# Design review: a minibinder against a *Paracoccus* HEPN domain

The binder covers a surface of helices and adjoining loops, where arginines flank small and hydrophobic residues. That surface belongs to a Swt1-like HEPN domain-containing protein from *Paracoccus*, and the sequence shown may be just one domain of it.

Target: MARIGAPPETHYTLPADFAAALGQCVASFGWLEEIIKRTIYALDRARLADDLTEEELQSWLTRMVSIADDSMGTLIEQLDAAMRRYPGLRDRNRITDRLAEIRLQRNLLCHASWRPTEDKARWHPAFVNTKGEVQRQPLGIADLDAVRADTVEIGTRVLRVMRATGVQGYWAGDDEA

Starting 79-residue minibinder: MSKKFKRILKRIILMVEAAIDVFDLDAEKLEKLVKKLKKEKDPEKIIEIVEEILEVYKNSTGVEIPVKQLEKKIEKLKE

Co-folded model of the target and the binder:
Amino acid sequence: MARIGAPPETHYTLPADFAAALGQCVASFGWLEEIIKRTIYALDRARLADDLTEEELQSWLTRMVSIADDSMGTLIEQLDAAMRRYPGLRDRNRITDRLAEIRLQRNLLCHASWRPTEDKARWHPAFVNTKGEVQRQPLGIADLDAVRADTVEIGTRVLRVMRATGVQGYWAGDDEA
Amino acid sequence: MSKKFKRILKRIILMVEAAIDVFDLDAEKLEKLVKKLKKEKDPEKIIEIVEEILEVYKNSTGVEIPVKQLEKKIEKLKE
């Protein structure tokens, strides 16, 4: 391991309320990722021909399985592609743009080391990539709550796209006839 | 009205209500049909409303397979 400038020795413990707000963001990101995956499946399933050969069905199932392992960036691209097959679907670009913004916030919040500020109510998220250390503007609980709210808001829109397909997937439904 | 039939109606209502928010479609017409559906008790009239909803939906959204599946279920219930 290269020793390019020794890092600070200090491990900083986040205040409990800040850590809780951060944890809620992480939980919301996990939920959003699940909703994106389900929506890709539903959009594809809703257009799948009902007379597919066994080979065509297996090919489609293989592609759907690969979605489970895809990065969020790839999932956003696949959702965009799936939505583009529905010309009457409103605001596709706005959905995709907002998801890209959330992805950037997720990458920051999930990968940063946190450094205190003078204010103590806010913390600098910093992380190291292949180009060097990146440190962002300090964040407080209100900023984290806003990220969570944005995540839930766009996830709810994506969920409505899924529900508009009428597809029964892994989510529990009443259609068991 | 059977438990199975009620579940199909619930699914249709939820699907349409979600679509009004996210698809370019005749939301006013669909909202009126859904309101009419929610209060109708006559099974024959319910089926007519559902068929009209599904026709508008199919023509507007491109959601093909779930609509075909719902149409098949409604035809079975006419028996």

All structures and binding effects here are computed predictions, not measurements. Every swap is in the binder, and each mutant is compared with the parent sequence, meaning the best design so far. The parent changes only when a mutant surpasses it.

## p.Asp24Gln and p.Ile65Gln

Binder loop residue Asp24 forms a backbone hydrogen bond with target Gly88 and touches Arg90, while Ile65, in helix 4, rests against target Leu48 and Asp50. The mutant is far inferior by the score and has no reliable placement. Losing an acid beside Arg90 may matter, but neither swap is isolated.

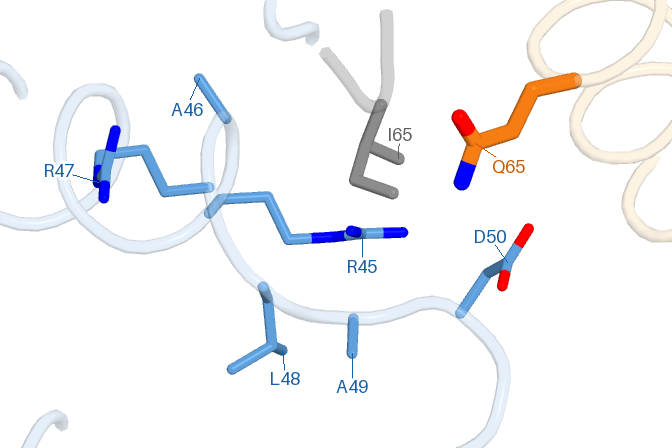
p.Ile65Gln near target Leu48 and Asp50, overlaid on the parent's pose, with the old side chain gray, the new one orange and target residues blue. Here and below, any dashes link polar atoms that lie close in one sampled model; a bond that most other predictions lack is treated as absent in the text.

## p.Arg11Lys, p.Val22Leu and p.Ile65Leu

In helix 1, Arg11 pairs with target Asp175 and hydrogen-bonds to the Gly166 backbone, and Val22 nestles among target Leu89, Arg160 and Val161. Ile65 meets target Leu48 and Asp50. By the score, the result is inferior. Its binding geometry is uncertain, so the cause stays open.

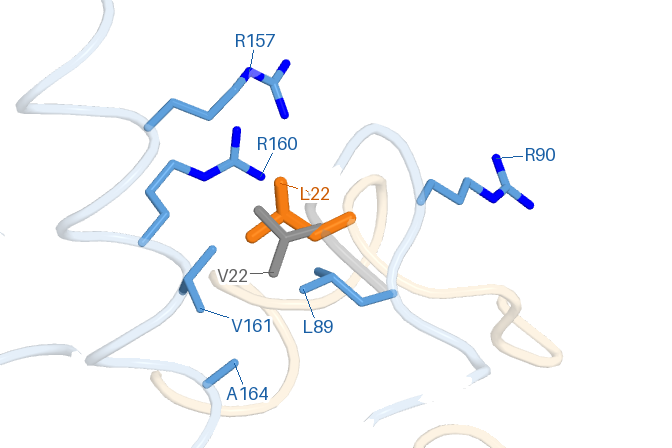
p.Val22Leu among target Leu89, Arg160 and Val161.

## p.Ile20Val

Ile20, in helix 1, engages target Arg90 only through a backbone hydrogen bond. This mutant proves far inferior, with no trustworthy docking. The contacts do not explain why, though the lost methyl group may support the binder's own fold.

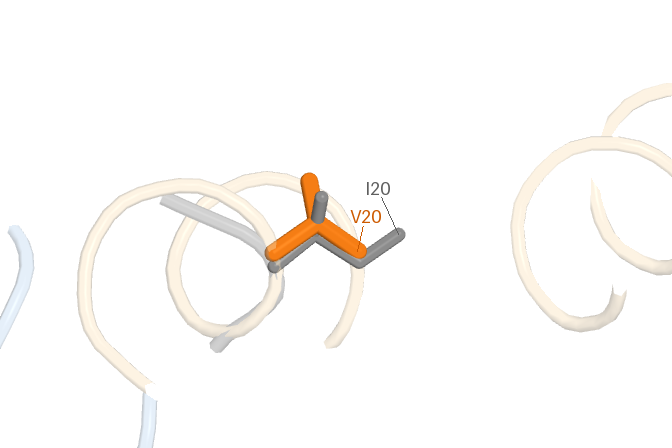
p.Ile20Val, with no target residue near enough to draw.

## p.Ala19Val

Ala19, in helix 1, lies against target Ala164. The score marks valine as far inferior, and the complex is unresolved. A branched side chain probably crowds this close approach.

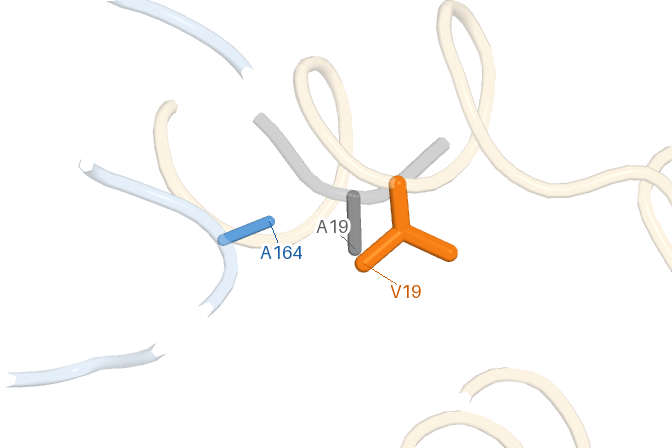
p.Ala19Val beside target Ala164.

## p.Asp21Asn, p.Phe23Pro and p.Lys68Arg

Asp21, in helix 1, makes a salt bridge with target Arg160. Loop residue Phe23 touches target Tyr86, Gly88, Leu89 and Ala164, and Lys68, in helix 4, grazes target Asp50. The combination is far inferior and cannot be placed reliably. Removing either the charge or the aromatic ring could be responsible.

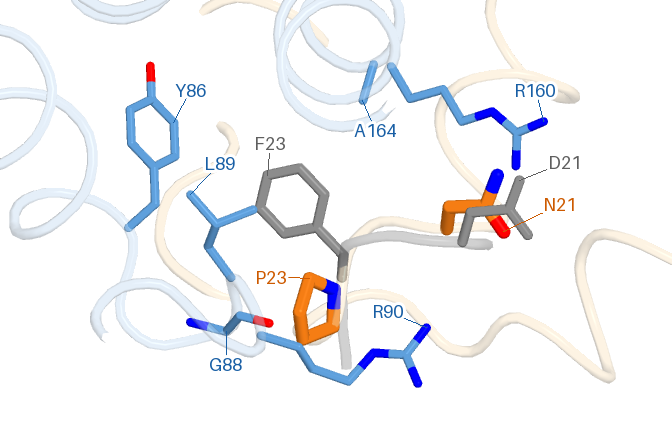
p.Phe23Pro and p.Asp21Asn near target Tyr86, Leu89 and Arg160, overlaid on the parent's pose.

## p.Met15Val, p.Val22Leu and p.Val56Ile

Met15, in helix 1, covers target Ala164, Thr165 and Gly166, and Val22 sits by target Leu89 and Val161. Val56, in helix 3, has no lasting contact. A far inferior score follows, without a dependable pose. Leu22 recurs here, which makes it a suspect but proves nothing.

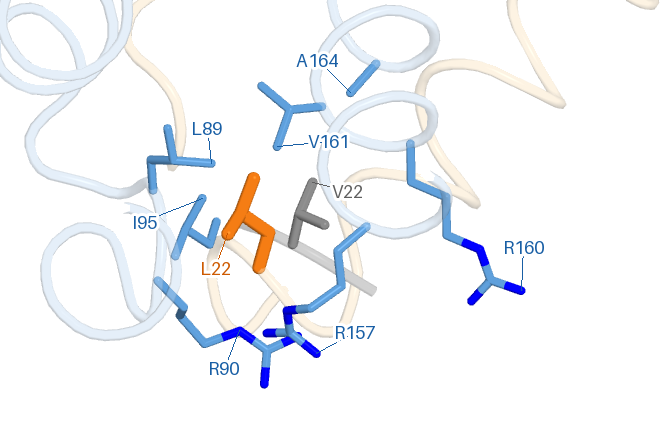
p.Val22Leu near target Leu89, Arg160 and Val161, overlaid on the parent's pose.

## p.Asp21Asn

Besides its salt bridge with target Arg160, Asp21 makes a backbone hydrogen bond to target Arg90. On its own, this swap is far inferior by the score, and no credible pose emerges. Asparagine keeps the shape but drops the charge, suggesting that Arg160 needs an acidic partner.

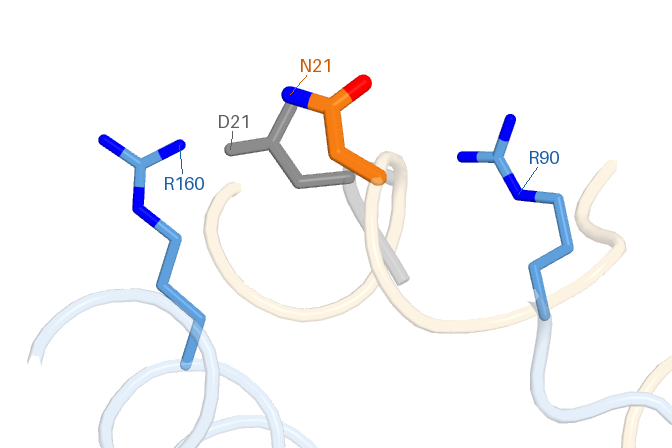
p.Asp21Asn with target Arg90 and Arg160, overlaid on the parent's pose.

## p.Met15Ser, p.Ile65Tyr and p.Pro66Tyr

Met15 covers target Ala164 through Gly166. In helix 4, Ile65 meets target Leu48 and Asp50, and Pro66 meets target Ala46, Gly166 and Val167. The mutant scores about level with the parent sequence.

The binder shifts, with Ser15 hydrogen-bonding to the target backbone at Arg163 and Ala164 and both tyrosines reaching target Tyr86. Binder Arg11 and Tyr57 lose hydrogen bonds to the target, so gains and losses may cancel.

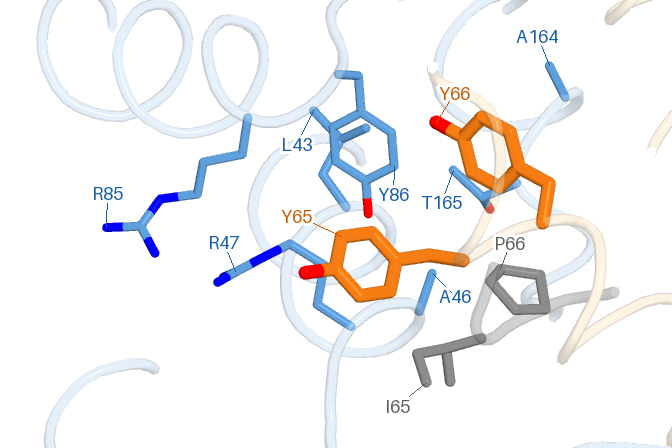
p.Ile65Tyr and p.Pro66Tyr near target Ala46, Arg47 and Tyr86, with the old binder overlaid on the new pose.

## p.Leu14Ile and p.Ala19Gly

Both positions are in helix 1, where Leu14 has no persistent target contact and Ala19 lies against target Ala164. Far superior by the score, this mutant becomes the parent sequence.

Ile14 reaches target Arg163, Gly19 only brushes Ala164, and binder Phe23 gains a backbone hydrogen bond to target Arg90. Glycine may let the helix settle better, consistent with the valine result, but the two swaps cannot be separated.

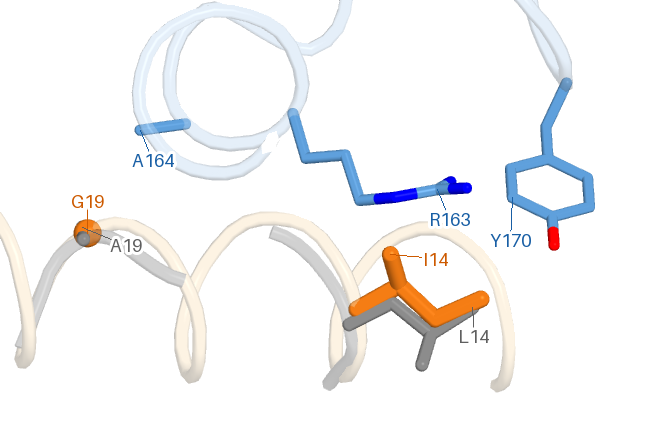
p.Ala19Gly and p.Leu14Ile near target Arg163, Ala164 and Tyr170.

## p.Glu17Trp, p.Gly19Val and p.Val22Gln

Along helix 1, Glu17 has a backbone hydrogen bond with target Arg160, Gly19 skims target Ala164, and Val22 contacts target Leu89 and Val161. The outcome is far inferior, with the binder's position uncertain. Val19 could suffice to explain it, given its earlier effect alone.

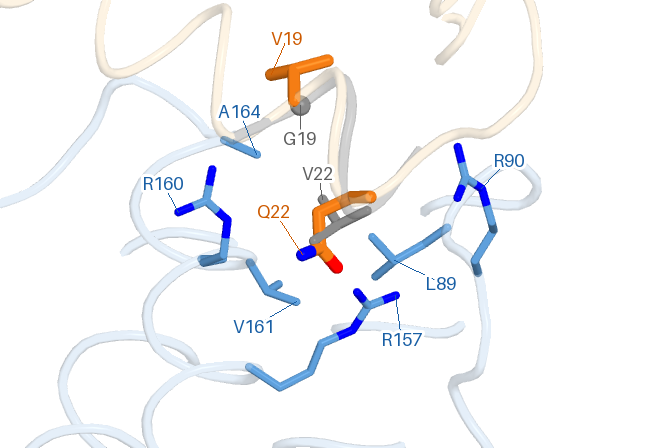
p.Val22Gln and p.Gly19Val near target Leu89, Val161 and Ala164, overlaid on the parent's pose.

## p.Lys10Arg

Lys10, in helix 1, makes no sustained target contact. The score rates the mutant superior, and Arg10 is carried forward. It makes no sustained contact either, so the interface offers no explanation.

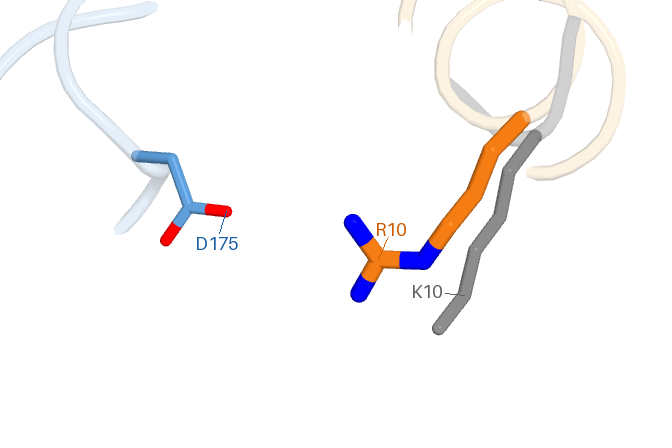
p.Lys10Arg near target Asp175.

## p.Ala18Leu

Ala18, in helix 1, fits against target Arg160, Arg163 and Ala164. Leucine is far inferior by the score. It keeps those neighbors, but binder Ile14, Met15 and Ile20 lose contacts with target Arg163, Ala164 and Arg90, respectively. The bulk probably displaces the helix, outweighing new salt bridges to target Arg157 and Asp174.

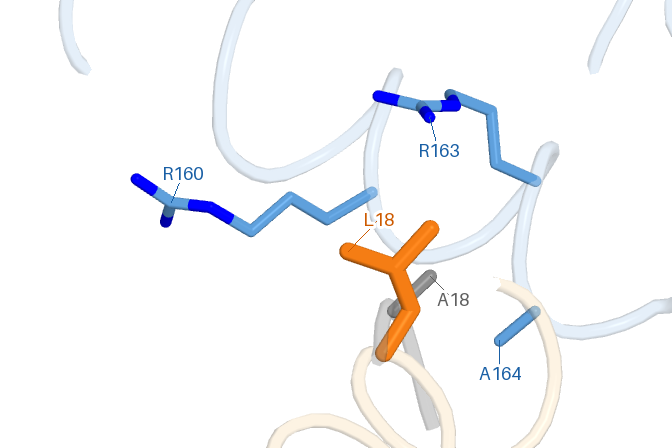
p.Ala18Leu against target Arg160, Arg163 and Ala164.

## p.Thr61Phe and p.Ile65Gln

Loop residue Thr61 grazes target Tyr86, and Ile65 now lies along target Arg47, Leu48 and Ala49. The score is essentially unchanged. Phe61 reaches target Pro87 and Gln65 meets Arg47 and Tyr86, while binder Asp24 loses its salt bridge with target Arg90. Tolerance of Gln65 here hints that p.Asp24Gln hurt the first mutant, although the parents differ.

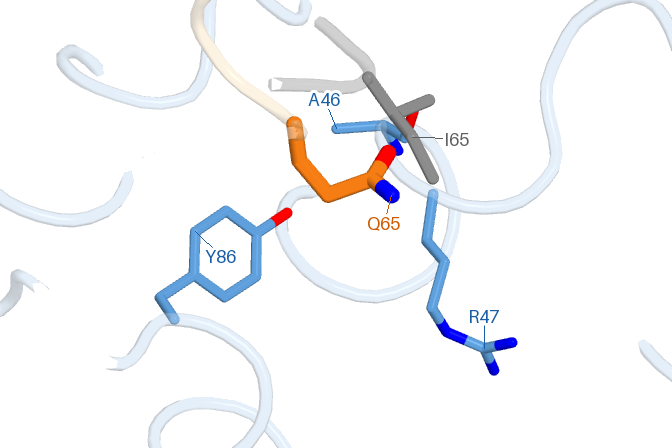
p.Ile65Gln near target Ala46, Arg47 and Tyr86, with the old binder overlaid on the new pose.

## p.Ala18Asp, p.Asp21Gln and p.Phe23Leu

Ala18 and Asp21 both adjoin target Arg160, with Asp21 supplying the salt bridge, and Phe23 touches target Tyr86, Leu89 and Ala164. Mutant and parent come out roughly equal.

Asp18 takes over the salt bridge, plausibly compensating for the neutral Gln21. Leu23 loses target Tyr86 but keeps Leu89 and Ala164, so the ring seems dispensable in this setting.

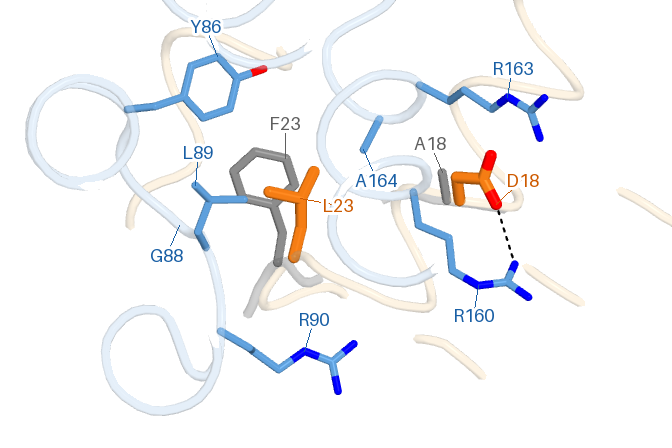
p.Phe23Leu and p.Ala18Asp near target Leu89, Arg160 and Ala164.

## p.Ile8Thr, p.Val16Thr and p.Pro66Leu

Ile8 and Val16, in helix 1, have no regular target contact, while Pro66 touches target Ala46, Thr165 and Gly166. This mutant is superior by the score and becomes the parent sequence.

The threonines stay off the target, and Leu66 meets target Tyr86. Binder Gln69 gains a hydrogen bond to the target's Ala46 backbone, and Phe23 adds contact with target Gly88. Helix 4 may seat better, though no single swap can be credited.

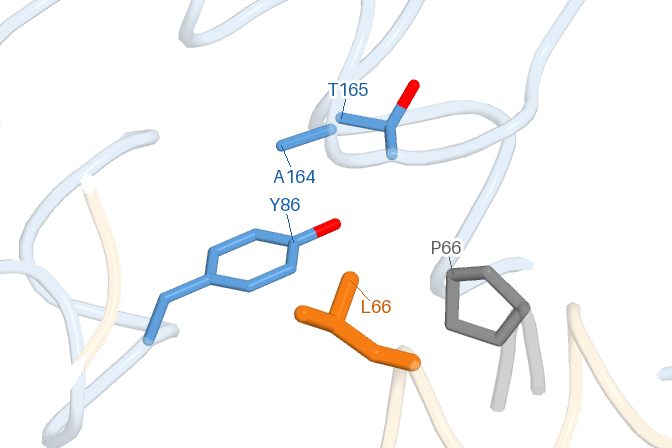
p.Pro66Leu near target Tyr86, Ala164 and Thr165, with the old binder overlaid on the new pose.

## p.Asp21Gln and p.Leu66Tyr

Asp21 pairs with target Arg160, and Leu66 leans on target Tyr86. By the score, the pair is far inferior. Gln21 gives up the salt bridge, this time with no Asp18 to replace it, which is a likely cause. Tyr66 may contribute: it touches target Tyr86 and Thr165, while binder Phe23 loses Tyr86 and Gly88.

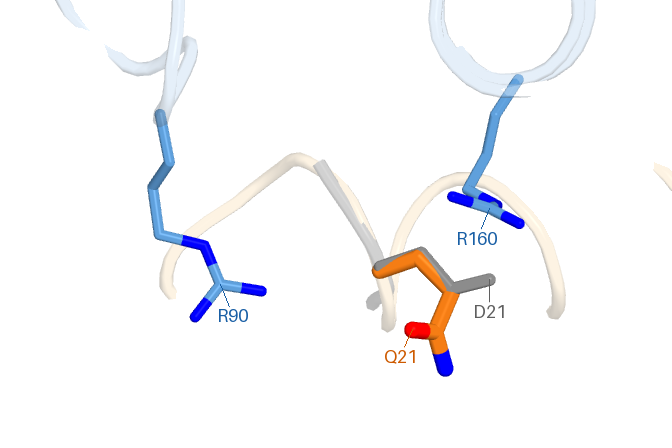
p.Asp21Gln beside target Arg90 and Arg160.

## p.Arg11Lys, p.Met15Val and p.Val22Phe

Arg11 now touches target Gln168, Met15 covers target Ala164 through Gly166, and Val22 sits among target Leu89, Arg160 and Val161. The mutant turns out far inferior.

Lys11 scarcely reaches Gln168, and Val15 retains only Gly166. Phe22 extends to target Asp91 and Arg157, while binder Asp21 loses packing against Arg160. Crowding at 22 and reduced coverage at 15 are both plausible causes.

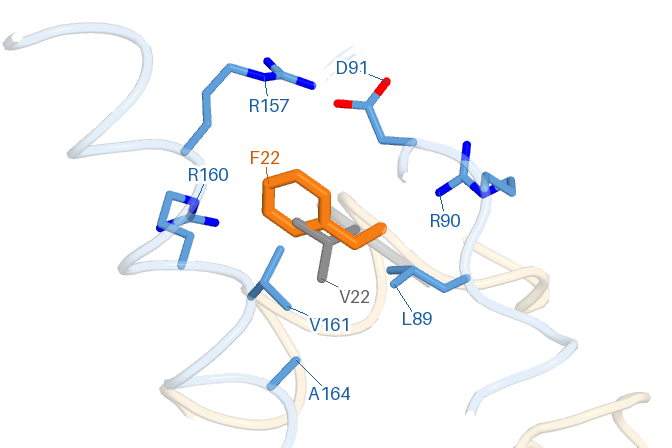
p.Val22Phe among target Leu89, Asp91, Arg157, Arg160 and Val161.

## The final design and what the predictions favor

The best design carries p.Ile8Thr, p.Lys10Arg, p.Leu14Ile, p.Val16Thr, p.Ala19Gly and p.Pro66Leu. It is far superior to the start by the score, and its interface is predicted with confidence.

Final sequence: MSKKFKRTLRRIIIMTEAGIDVFDLDAEKLEKLVKKLKKEKDPEKIIEIVEEILEVYKNSTGVEILVKQLEKKIEKLKE

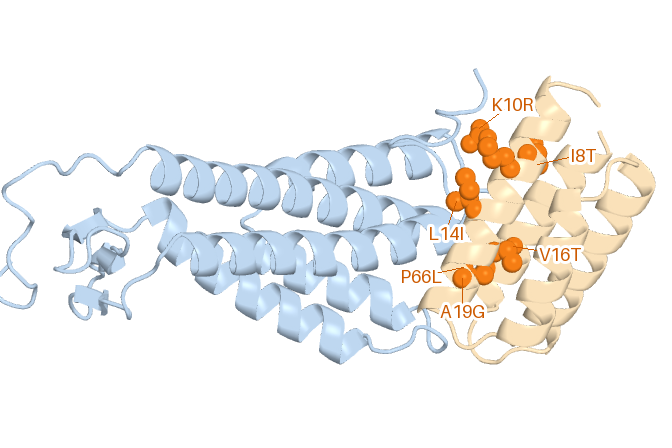
The whole final complex, with the target pale blue, the binder pale orange and side chains that differ from the start as orange spheres.

The predictions favor a binder whose helix 1 lies close to target Arg160 through Gly166, with Ile14 and Met15 providing hydrophobic cover. They favor an acid facing target Arg160, from binder position 21 or apparently 18, and glycine or alanine at 19 beside target Ala164.

Binder residues 20 to 24 hold the target's Gly88 to Arg90 loop through backbone hydrogen bonds. Here the models favor Ile20, a compact hydrophobic Val22, phenylalanine or perhaps leucine at 23, and Asp24 near Arg90. Helix 4 appears more tolerant, with Ile65 and Leu66 against target Tyr86 and Lys72 paired with target Asp50.

For predicted binding, avoid leaving target Arg160 without an acid, adding hydrophobic bulk at binder positions 18 or 19, or shortening Ile20. Replacing Val22 also looks risky, though it is only ever tested alongside other swaps.